The target was the single-stranded DNA-binding protein from Carnobacterium, possibly one domain of it.

Target sequence, numbered from the first residue shown: MNFAILTGKVVSEVKVINTDNGTPLCRFTLQVDNRKFNCLVAGMKAYKFMYDIEEDSLITIEGTINDRMQLVVQEYRLDSKPSYFGQIFDYKGRKLPHKKVMW

Starting design, a nanobody, numbered sequentially along the chain: QVQLQESGGGLVQPGGSLRLSCAASGRLSSDAVMSWFRQAPGKEREFVAVAFGKDGRKFYADSVQGRFTVSRDDAKNTVYLQMNSLKPEDTAVYYCAIKGYYSSSSKRSYWGQGTQVTVSS

Co-folded model of the target and the binder:
Amino acid sequence: MNFAILTGKVVSEVKVINTDNGTPLCRFTLQVDNRKFNCLVAGMKAYKFMYDIEEDSLITIEGTINDRMQLVVQEYRLDSKPSYFGQIFDYKGRKLPHKKVMW
Amino acid sequence: QVQLQESGGGLVQPGGSLRLSCAASGRLSSDAVMSWFRQAPGKEREFVAVAFGKDGRKFYADSVQGRFTVSRDDAKNTVYLQMNSLKPEDTAVYYCAIKGYYSSSSKRSYWGQGTQVTVSS
Repeated sequence: MNFAILTGKVVSEVKVINTDNGTPLCRFTLQVDNRKFNCLVAGMKAYKFMYDIEEDSLITIEGTINDRMQLVVQEYRLDSKPSYFGQIFDYKGRKLPHKKVMW
Repeated sequence: QVQLQESGGGLVQPGGSLRLSCAASGRLSSDAVMSWFRQAPGKEREFVAVAFGKDGRKFYADSVQGRFTVSRDDAKNTVYLQMNSLKPEDTAVYYCAIKGYYSSSSKRSYWGQGTQVTVSS
């Protein structure tokens, strides 16, 4: 049976590229403990994935492993994302007024 | 800080046209990705169109291919959606989304508040 479920942190940029045929692909790296997994979202759902998932998000994905040893994502869940919305933190993690500082 | 504001929605007859705008405050990177999504009542938000910044490539959902055109004006920090040959099925709240902005928030996804488009007699 070719099926995997992983929970980990996204440790790469989350962006979509298009093949010559226009197929959207999102490649990203998932850190699970001390291991990194190459992951792929293919097709039109890659566009939604790109906006749902940011670098440093904790996610649970499930899917199959292809011949290039990439996990091809079939389903995903956002478990937590970096806490930027509504709160602003300095470089030491201290909360700042949300209107004054971009970090 | 990036803020997004959609405009241009409204009531239009079938076969009509509308042009949606999404103005971003702040500076967009040359490789920013700007997209339109829509959500009809009782349905999930769905992809409509994407405009890539660096290579100028644009892609569309099958349901709007040939009828909708996405474009961007980097001088005005604005993305547009020209909607032609509108159908009742296009009735939805339309949202813009931006990713790849390189200010201190550059890795985040930003969504607008949405603008209502209603296609009806």

Every structure and every effect on binding described here was computed, and none was measured in a laboratory.

The first mutant carried two substitutions, S35L in CDR1 and S105F in CDR3. Predicted binding was much weaker, so the starting design remained the parent. In the parent, Ser35 hydrogen-bonded to the target's Tyr51 and packed against it, while Ser105 had no steady contact with the target. No reliable placement was modelled for either new side chain. Leucine cannot form a side-chain hydrogen bond, which probably hurt at position 35, but the pair was not separated and Phe105 may have contributed.

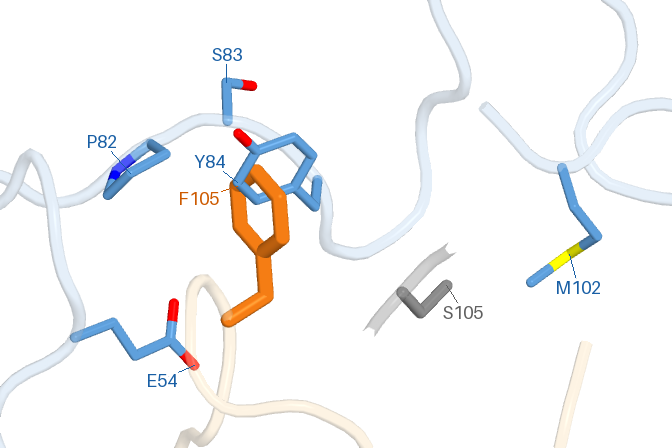
Close-up of S105F laid onto the parent's pose, with the old side chain in gray, the new one in orange and target residues Glu54, Pro82, Ser83, Tyr84 and Met102 in blue. These views use one predicted model apiece and draw its polar contacts as dashes; the text counts only contacts that most of the models share.

The next mutant combined V50G in CDR2 with R108P in CDR3. Together they were predicted to be severely damaging, and the parent was kept. Val50 had packed on the target's Tyr47, and Arg108 on its Glu54 and Tyr84. Glycine has no side chain to pack with, and proline lacks arginine's reach and positive charge, so each change plausibly removed something useful. Which one mattered more cannot be told from this mutant.

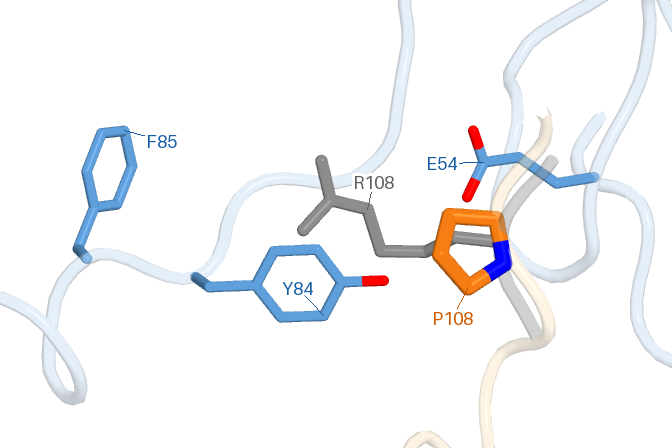
Close-up of R108P beside target residues Glu54, Tyr84 and Phe85.

F59L was then made alone, in CDR2. Predicted binding fell sharply, and the parent was unchanged. Phe59 had packed on the target's Asn18 and Gly22; Leu59 could not be placed with confidence. Leucine is also hydrophobic, so greasiness alone was apparently not enough here. The likelier loss was the broad, flat aromatic ring.

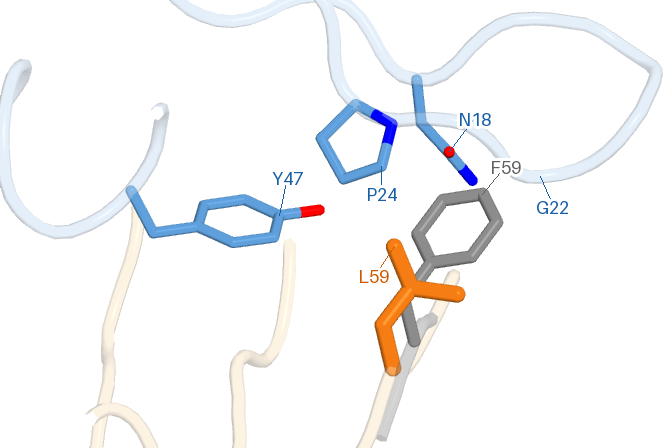
Close-up of F59L beside target residues Asn18, Gly22, Pro24 and Tyr47.

V33L in CDR1 and S103A in CDR3 were tested together. This mutant, too, was predicted to bind far more weakly than the parent, which stayed in place. Val33 packed on the target's Met50, and its backbone hydrogen-bonded to Tyr51; Ser103 had no steady contact with the target. Leucine is larger than valine and may have fitted poorly against Met50. That remains a guess, since S103A was present as well.

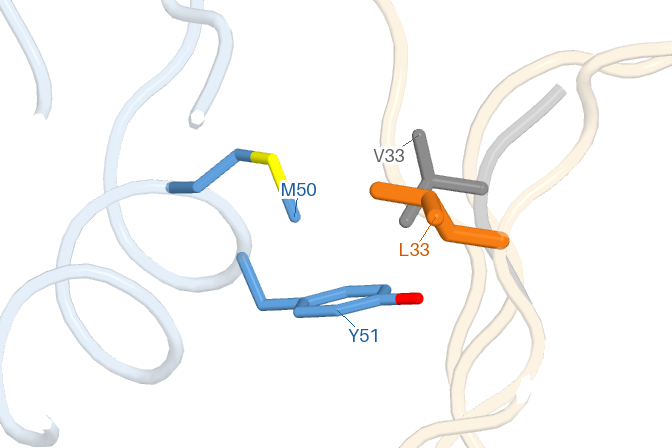
Close-up of V33L beside target residues Met50 and Tyr51.

Position 59 was revisited with F59Q. The substitution was predicted to be tolerated, with binding about level with the parent's, and it was not carried forward. The modelled pose shifted. Where Phe59 had packed on the target's Asn18 and Gly22, Gln59 hydrogen-bonded to Asn18, Tyr47 and the backbone of Gly22, and packed on Met44 and Tyr47. Glutamine's polar side chain probably made up for the lost aromatic packing by hydrogen bonding, which leucine could not do.

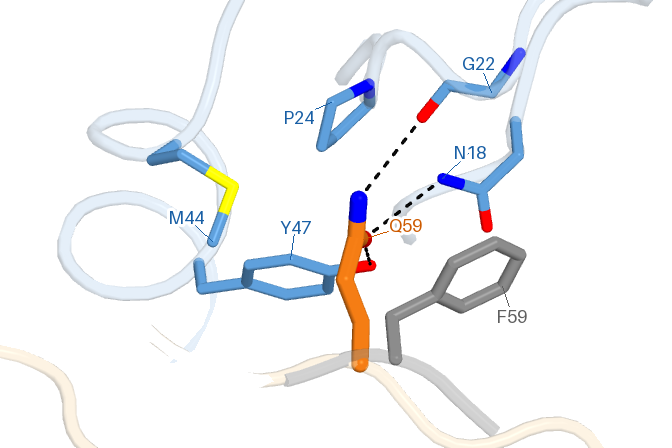
Close-up of F59Q beside target residues Asn18, Gly22, Pro24, Met44 and Tyr47.

R57Y, also in CDR2, was made on the same parent, which still carried Phe59. It was predicted to be highly damaging and was dropped. Arg57 had only grazed the target, near Asn18, Thr19, Asp20 and Gly22, and no dependable position was found for Tyr57. Tyrosine lacks arginine's positive charge, which may have been favorable near Asp20, but contacts this slight do not really account for so large a drop.

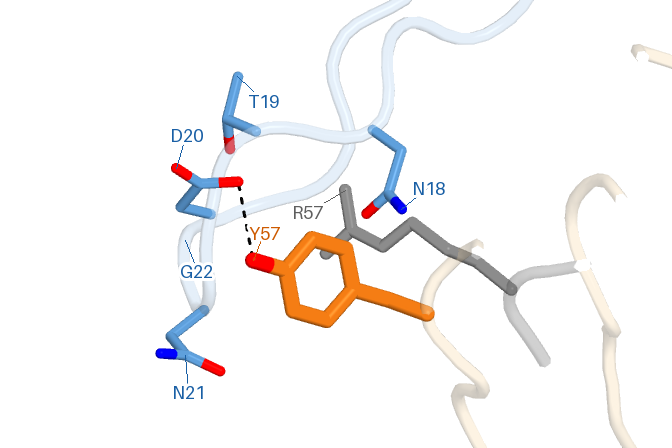
Close-up of R57Y beside target residues Asn18, Thr19, Asp20, Asn21 and Gly22.

R57K changed the same residue more gently. Predicted binding was essentially unchanged, and the parent was retained. Lys57 made no steady contact with the target, and the neighboring Phe59 lost its packing on the target's Gly22. Lysine does keep the positive charge, which may be why the substitution was tolerated despite those small losses.

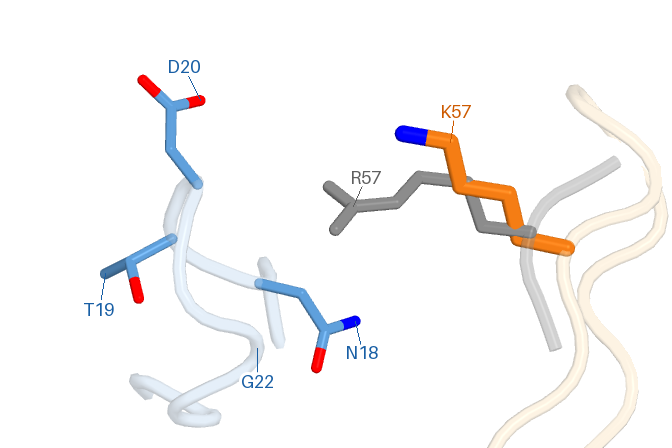
Close-up of R57K beside target residues Asn18, Thr19, Asp20 and Gly22.

Another double mutant paired F59M in CDR2 with R108H in CDR3. Its predicted binding was weaker than the parent's, though the loss was not among the largest, and neither change was kept. Phe59 had packed on the target's Asn18 and Gly22, and Arg108 on its Glu54 and Tyr84; the model gave no trustworthy position for either replacement. Methionine is not aromatic, and histidine is shorter than arginine and mostly uncharged at neutral pH. Either difference could have contributed.

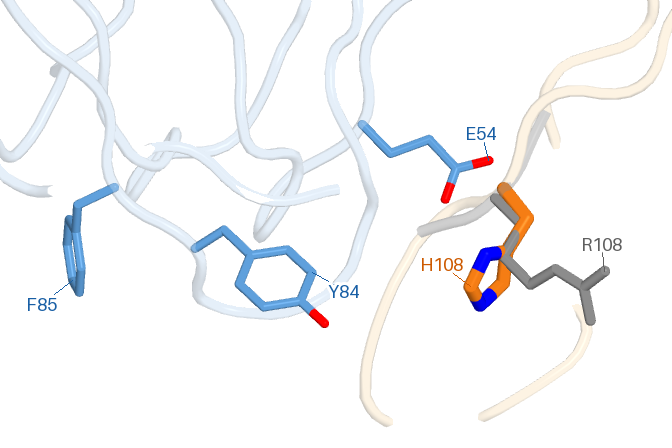
Close-up of R108H beside target residues Glu54, Tyr84 and Phe85.

S105I tested position 105 by itself. The substitution was predicted to be neutral, and the parent stood. Neither Ser105 nor Ile105 made a steady contact with the target, so there was little to gain or lose. Because this position accepted a bulky hydrophobic residue, S35L becomes the likelier source of the first mutant's trouble, although phenylalanine was never tested here alone.

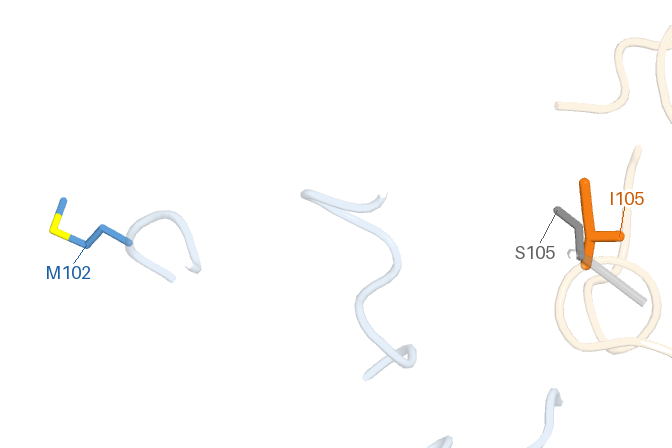
Close-up of S105I beside target residue Met102.

R57L returned to CDR2. Predicted binding was weaker, and the parent was not replaced. Arg57's light contacts with the target's Asn18, Thr19, Asp20 and Gly22 gave way to a leucine that could not be placed confidently. Leucine, like tyrosine, is uncharged, whereas the tolerated lysine is positive. With Phe59 present, the three results fit a modest preference for positive charge near Asp20.

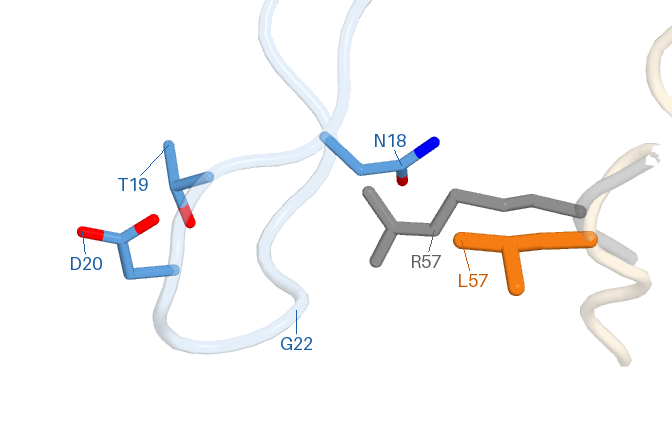
Close-up of R57L beside target residues Asn18, Thr19, Asp20 and Gly22.

S103T and S109E, both in CDR3, came next as a pair. They were predicted to be strongly damaging, and the parent was left as it was. Ser103 had no steady contact with the target. Ser109 had several: its side chain hydrogen-bonded to the backbone of the target's Tyr51 and packed on that residue, while its own backbone hydrogen-bonded to Glu54. Glutamate is larger and negatively charged, so it was probably repelled by the target's Glu54. S103T was not tested separately.

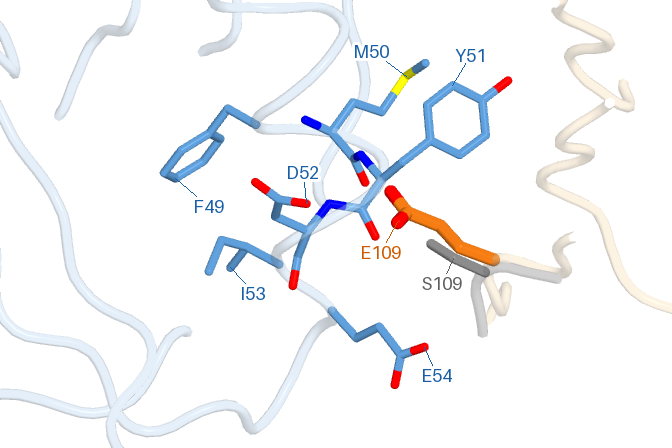
Close-up of S109E laid onto the parent's pose, beside target residues Phe49, Met50, Tyr51, Asp52, Ile53 and Glu54.

The next mutant joined K99Y and R108M, again within CDR3. Predicted binding was far weaker, and the parent was kept. The side chain of Lys99 had hydrogen-bonded to the backbone of the target's Met50 and packed on Met50 and Tyr51, while Arg108 packed on Glu54 and Tyr84. Neither replacement settled into a believable position. Both substitutions removed a positive charge from a target surface that includes Glu54, a plausible shared cause, but their separate costs are unknown.

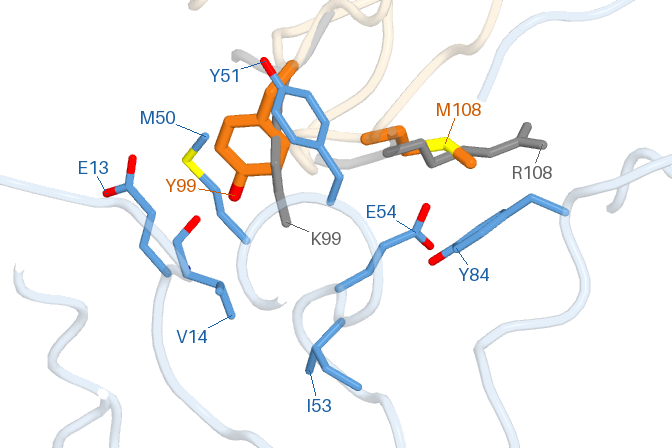
Close-up of K99Y and R108M laid onto the parent's pose, beside target residues Glu13, Val14, Met50, Tyr51, Ile53, Glu54 and Tyr84.

Y102P and S104G altered two more CDR3 residues. Together they were predicted to be tolerated, leaving binding about the same, and they were not adopted. None of the four side chains, old or new, had a steady contact with the target. Proline stiffens a loop and glycine loosens it, yet this stretch apparently absorbed both changes.

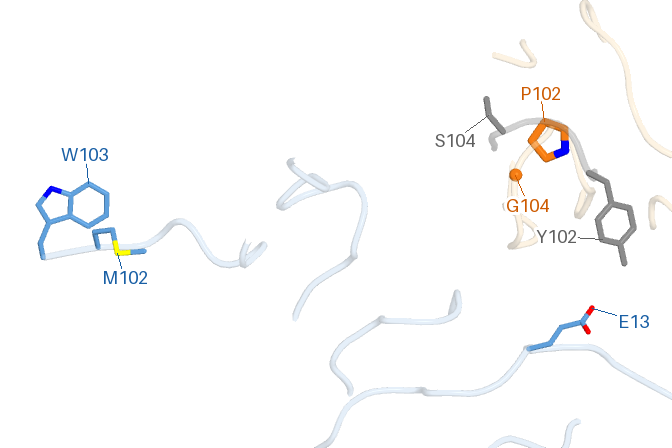
Close-up of Y102P and S104G beside target residues Glu13, Met102 and Trp103.

Y102T was then combined with R108Y. The pair was predicted to be very damaging, and the parent held its place. Tyr102 had no steady contact with the target, whereas Arg108 packed on Glu54 and Tyr84. Since position 102 had just accepted proline alongside S104G, suspicion falls on R108Y, which replaced a positive side chain near Glu54 with a neutral one. The pairing leaves that unproven.

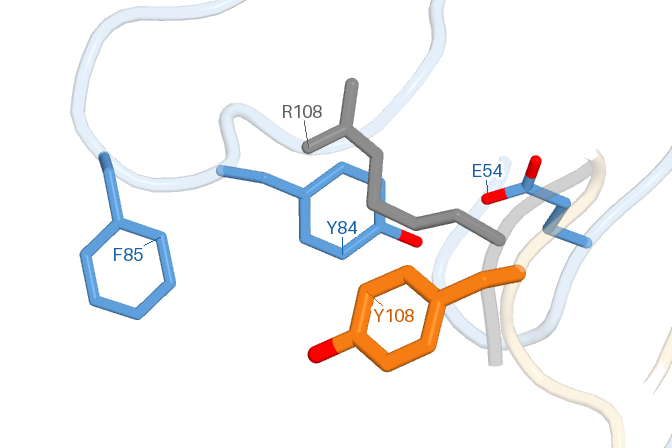
Close-up of R108Y beside target residues Glu54, Tyr84 and Phe85.

R57Y and F59Q, each already seen alone, were now made together. Predicted binding was stronger, and this double mutant became the new parent. The pose shifted. Tyr57 packed on the target's Asn18, while Gln59 hydrogen-bonded to Tyr47 and the backbone of Gly22 and packed on Met44 and Tyr47. Alone, F59Q had been neutral and R57Y highly damaging, so the gain belongs to the combination. Perhaps the shifted pose gave the tyrosine a place to pack that it lacked beside Phe59.

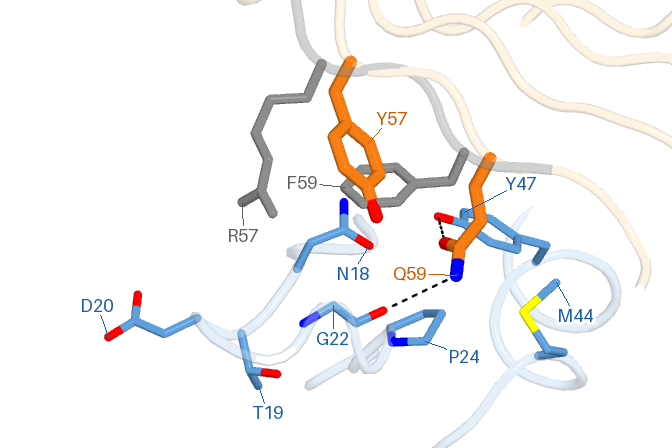
Close-up of R57Y and F59Q beside target residues Asn18, Thr19, Asp20, Gly22, Pro24, Met44 and Tyr47.

K107W, in CDR3, was built on that new parent. The substitution was predicted to be advantageous, and it was carried forward with Tyr57 and Gln59. Lys107 had formed a salt bridge with the target's Glu55 in the starting design but had no steady contact in the shifted pose. Trp107 packed on the target's Glu13 and Lys15, and its side chain hydrogen-bonded to the backbone of Val14. The binder's Tyr101 also gained hydrogen bonds to Glu13 and Lys15 and packing on Glu13. Tryptophan's large aromatic side chain, which can also hydrogen-bond, probably suited this mixed surface.

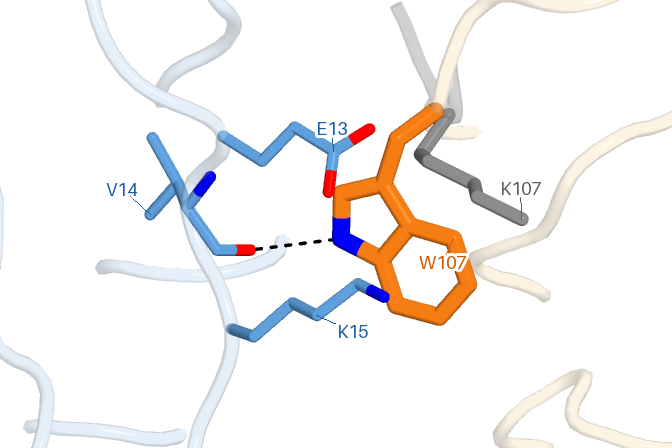
Close-up of K107W beside target residues Glu13, Val14 and Lys15.

S35F was tested on the triply substituted parent. It was predicted to be severely damaging and was rejected. Ser35 had hydrogen-bonded to the target's Tyr51 and packed on it. Phe35 packed on Tyr47 and Met50 instead, and the backbone hydrogen bond from the binder's Val33 to Tyr51 disappeared. New hydrophobic packing evidently did not repay the lost polar contacts, probably because phenylalanine is bulky and cannot hydrogen-bond through its side chain.

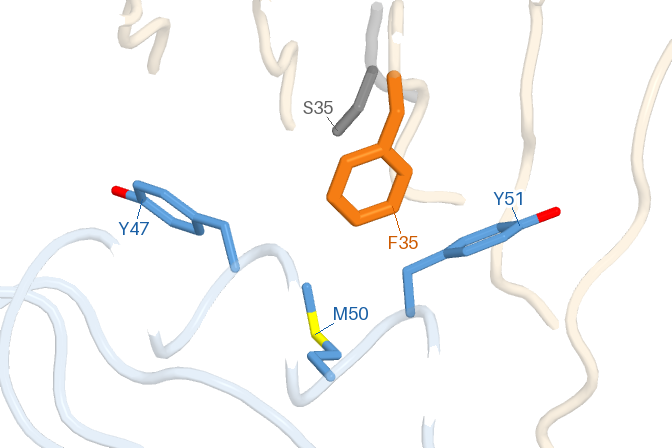
Close-up of S35F beside target residues Tyr47, Met50 and Tyr51.

S30G in CDR1 was paired with Q59F, which restored the original residue at position 59. Predicted binding was much weaker, and the parent again stayed. Position 30 had no steady contact with the target before or after. Phe59 kept the packing on the target's Met44 and Tyr47 but lost glutamine's hydrogen bond to the backbone of Gly22, which phenylalanine's side chain cannot make. That loss is a reasonable suspect, though S30G was not tested separately.

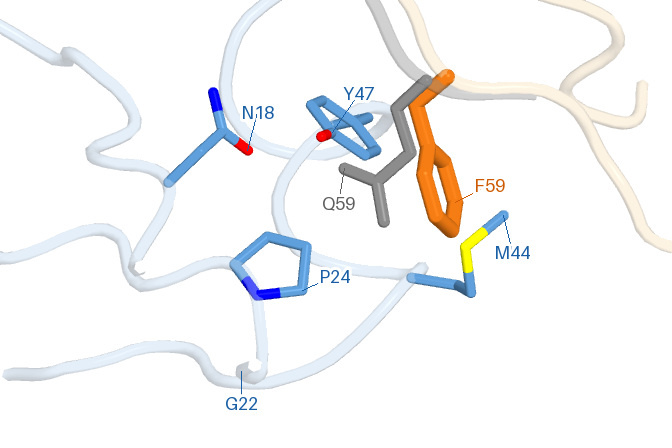
Close-up of Q59F beside target residues Asn18, Gly22, Pro24, Met44 and Tyr47.

The best design was therefore the starting nanobody with R57Y, F59Q and K107W, and its predicted binding was far stronger than the starting design's. The model was only moderately confident in its interface.

Best design: QVQLQESGGGLVQPGGSLRLSCAASGRLSSDAVMSWFRQAPGKEREFVAVAFGKDGYKQYADSVQGRFTVSRDDAKNTVYLQMNSLKPEDTAVYYCAIKGYYSSSSWRSYWGQGTQVTVSS

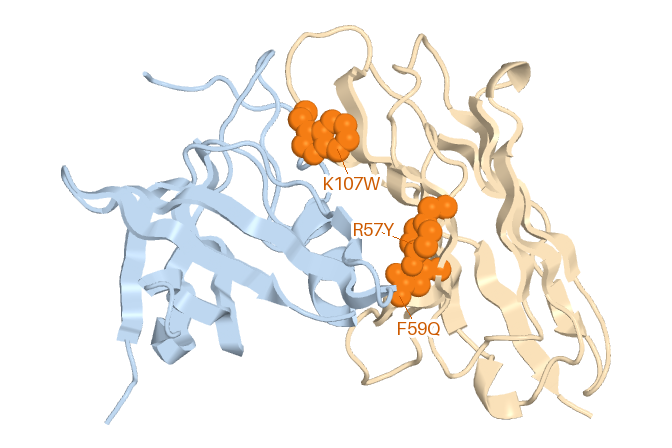
The whole complex, with the target in pale blue, the binder in pale orange and the side chains that differ from the starting design shown as orange spheres.

For this target, the predictions favored a binder centered on Tyr51 and its neighbors. Position 35 called for a small, polar side chain that could hydrogen-bond to Tyr51; phenylalanine failed there alone, and leucine failed in a pair. Ser109 and Lys99 contributed hydrogen bonds to the target's backbone, and Val33 packed on Met50. Changes at these three positions appeared only in damaging pairs, so conserving them is prudent rather than proven. The same holds for Arg108: proline, histidine, methionine and tyrosine all accompanied losses, which fits a need for positive charge near Glu54.

Positions 57 and 59 are best designed together. With Phe59, position 57 favored a positive residue; with Gln59, tyrosine worked well. At 59, leucine was damaging, while glutamine could both hydrogen-bond and pack. At 107, a large aromatic residue able to hydrogen-bond, tryptophan, was favored in the shifted pose, reaching Glu13, Val14 and Lys15.

Positions 102, 104 and 105 offered more freedom, though not every residue was tried there. The main things to avoid are bulk at 35, added negative charge near Glu54, and hydrophobic replacements that give up hydrogen bonds. A substitution that fails alone may still deserve another test once its neighbor has changed.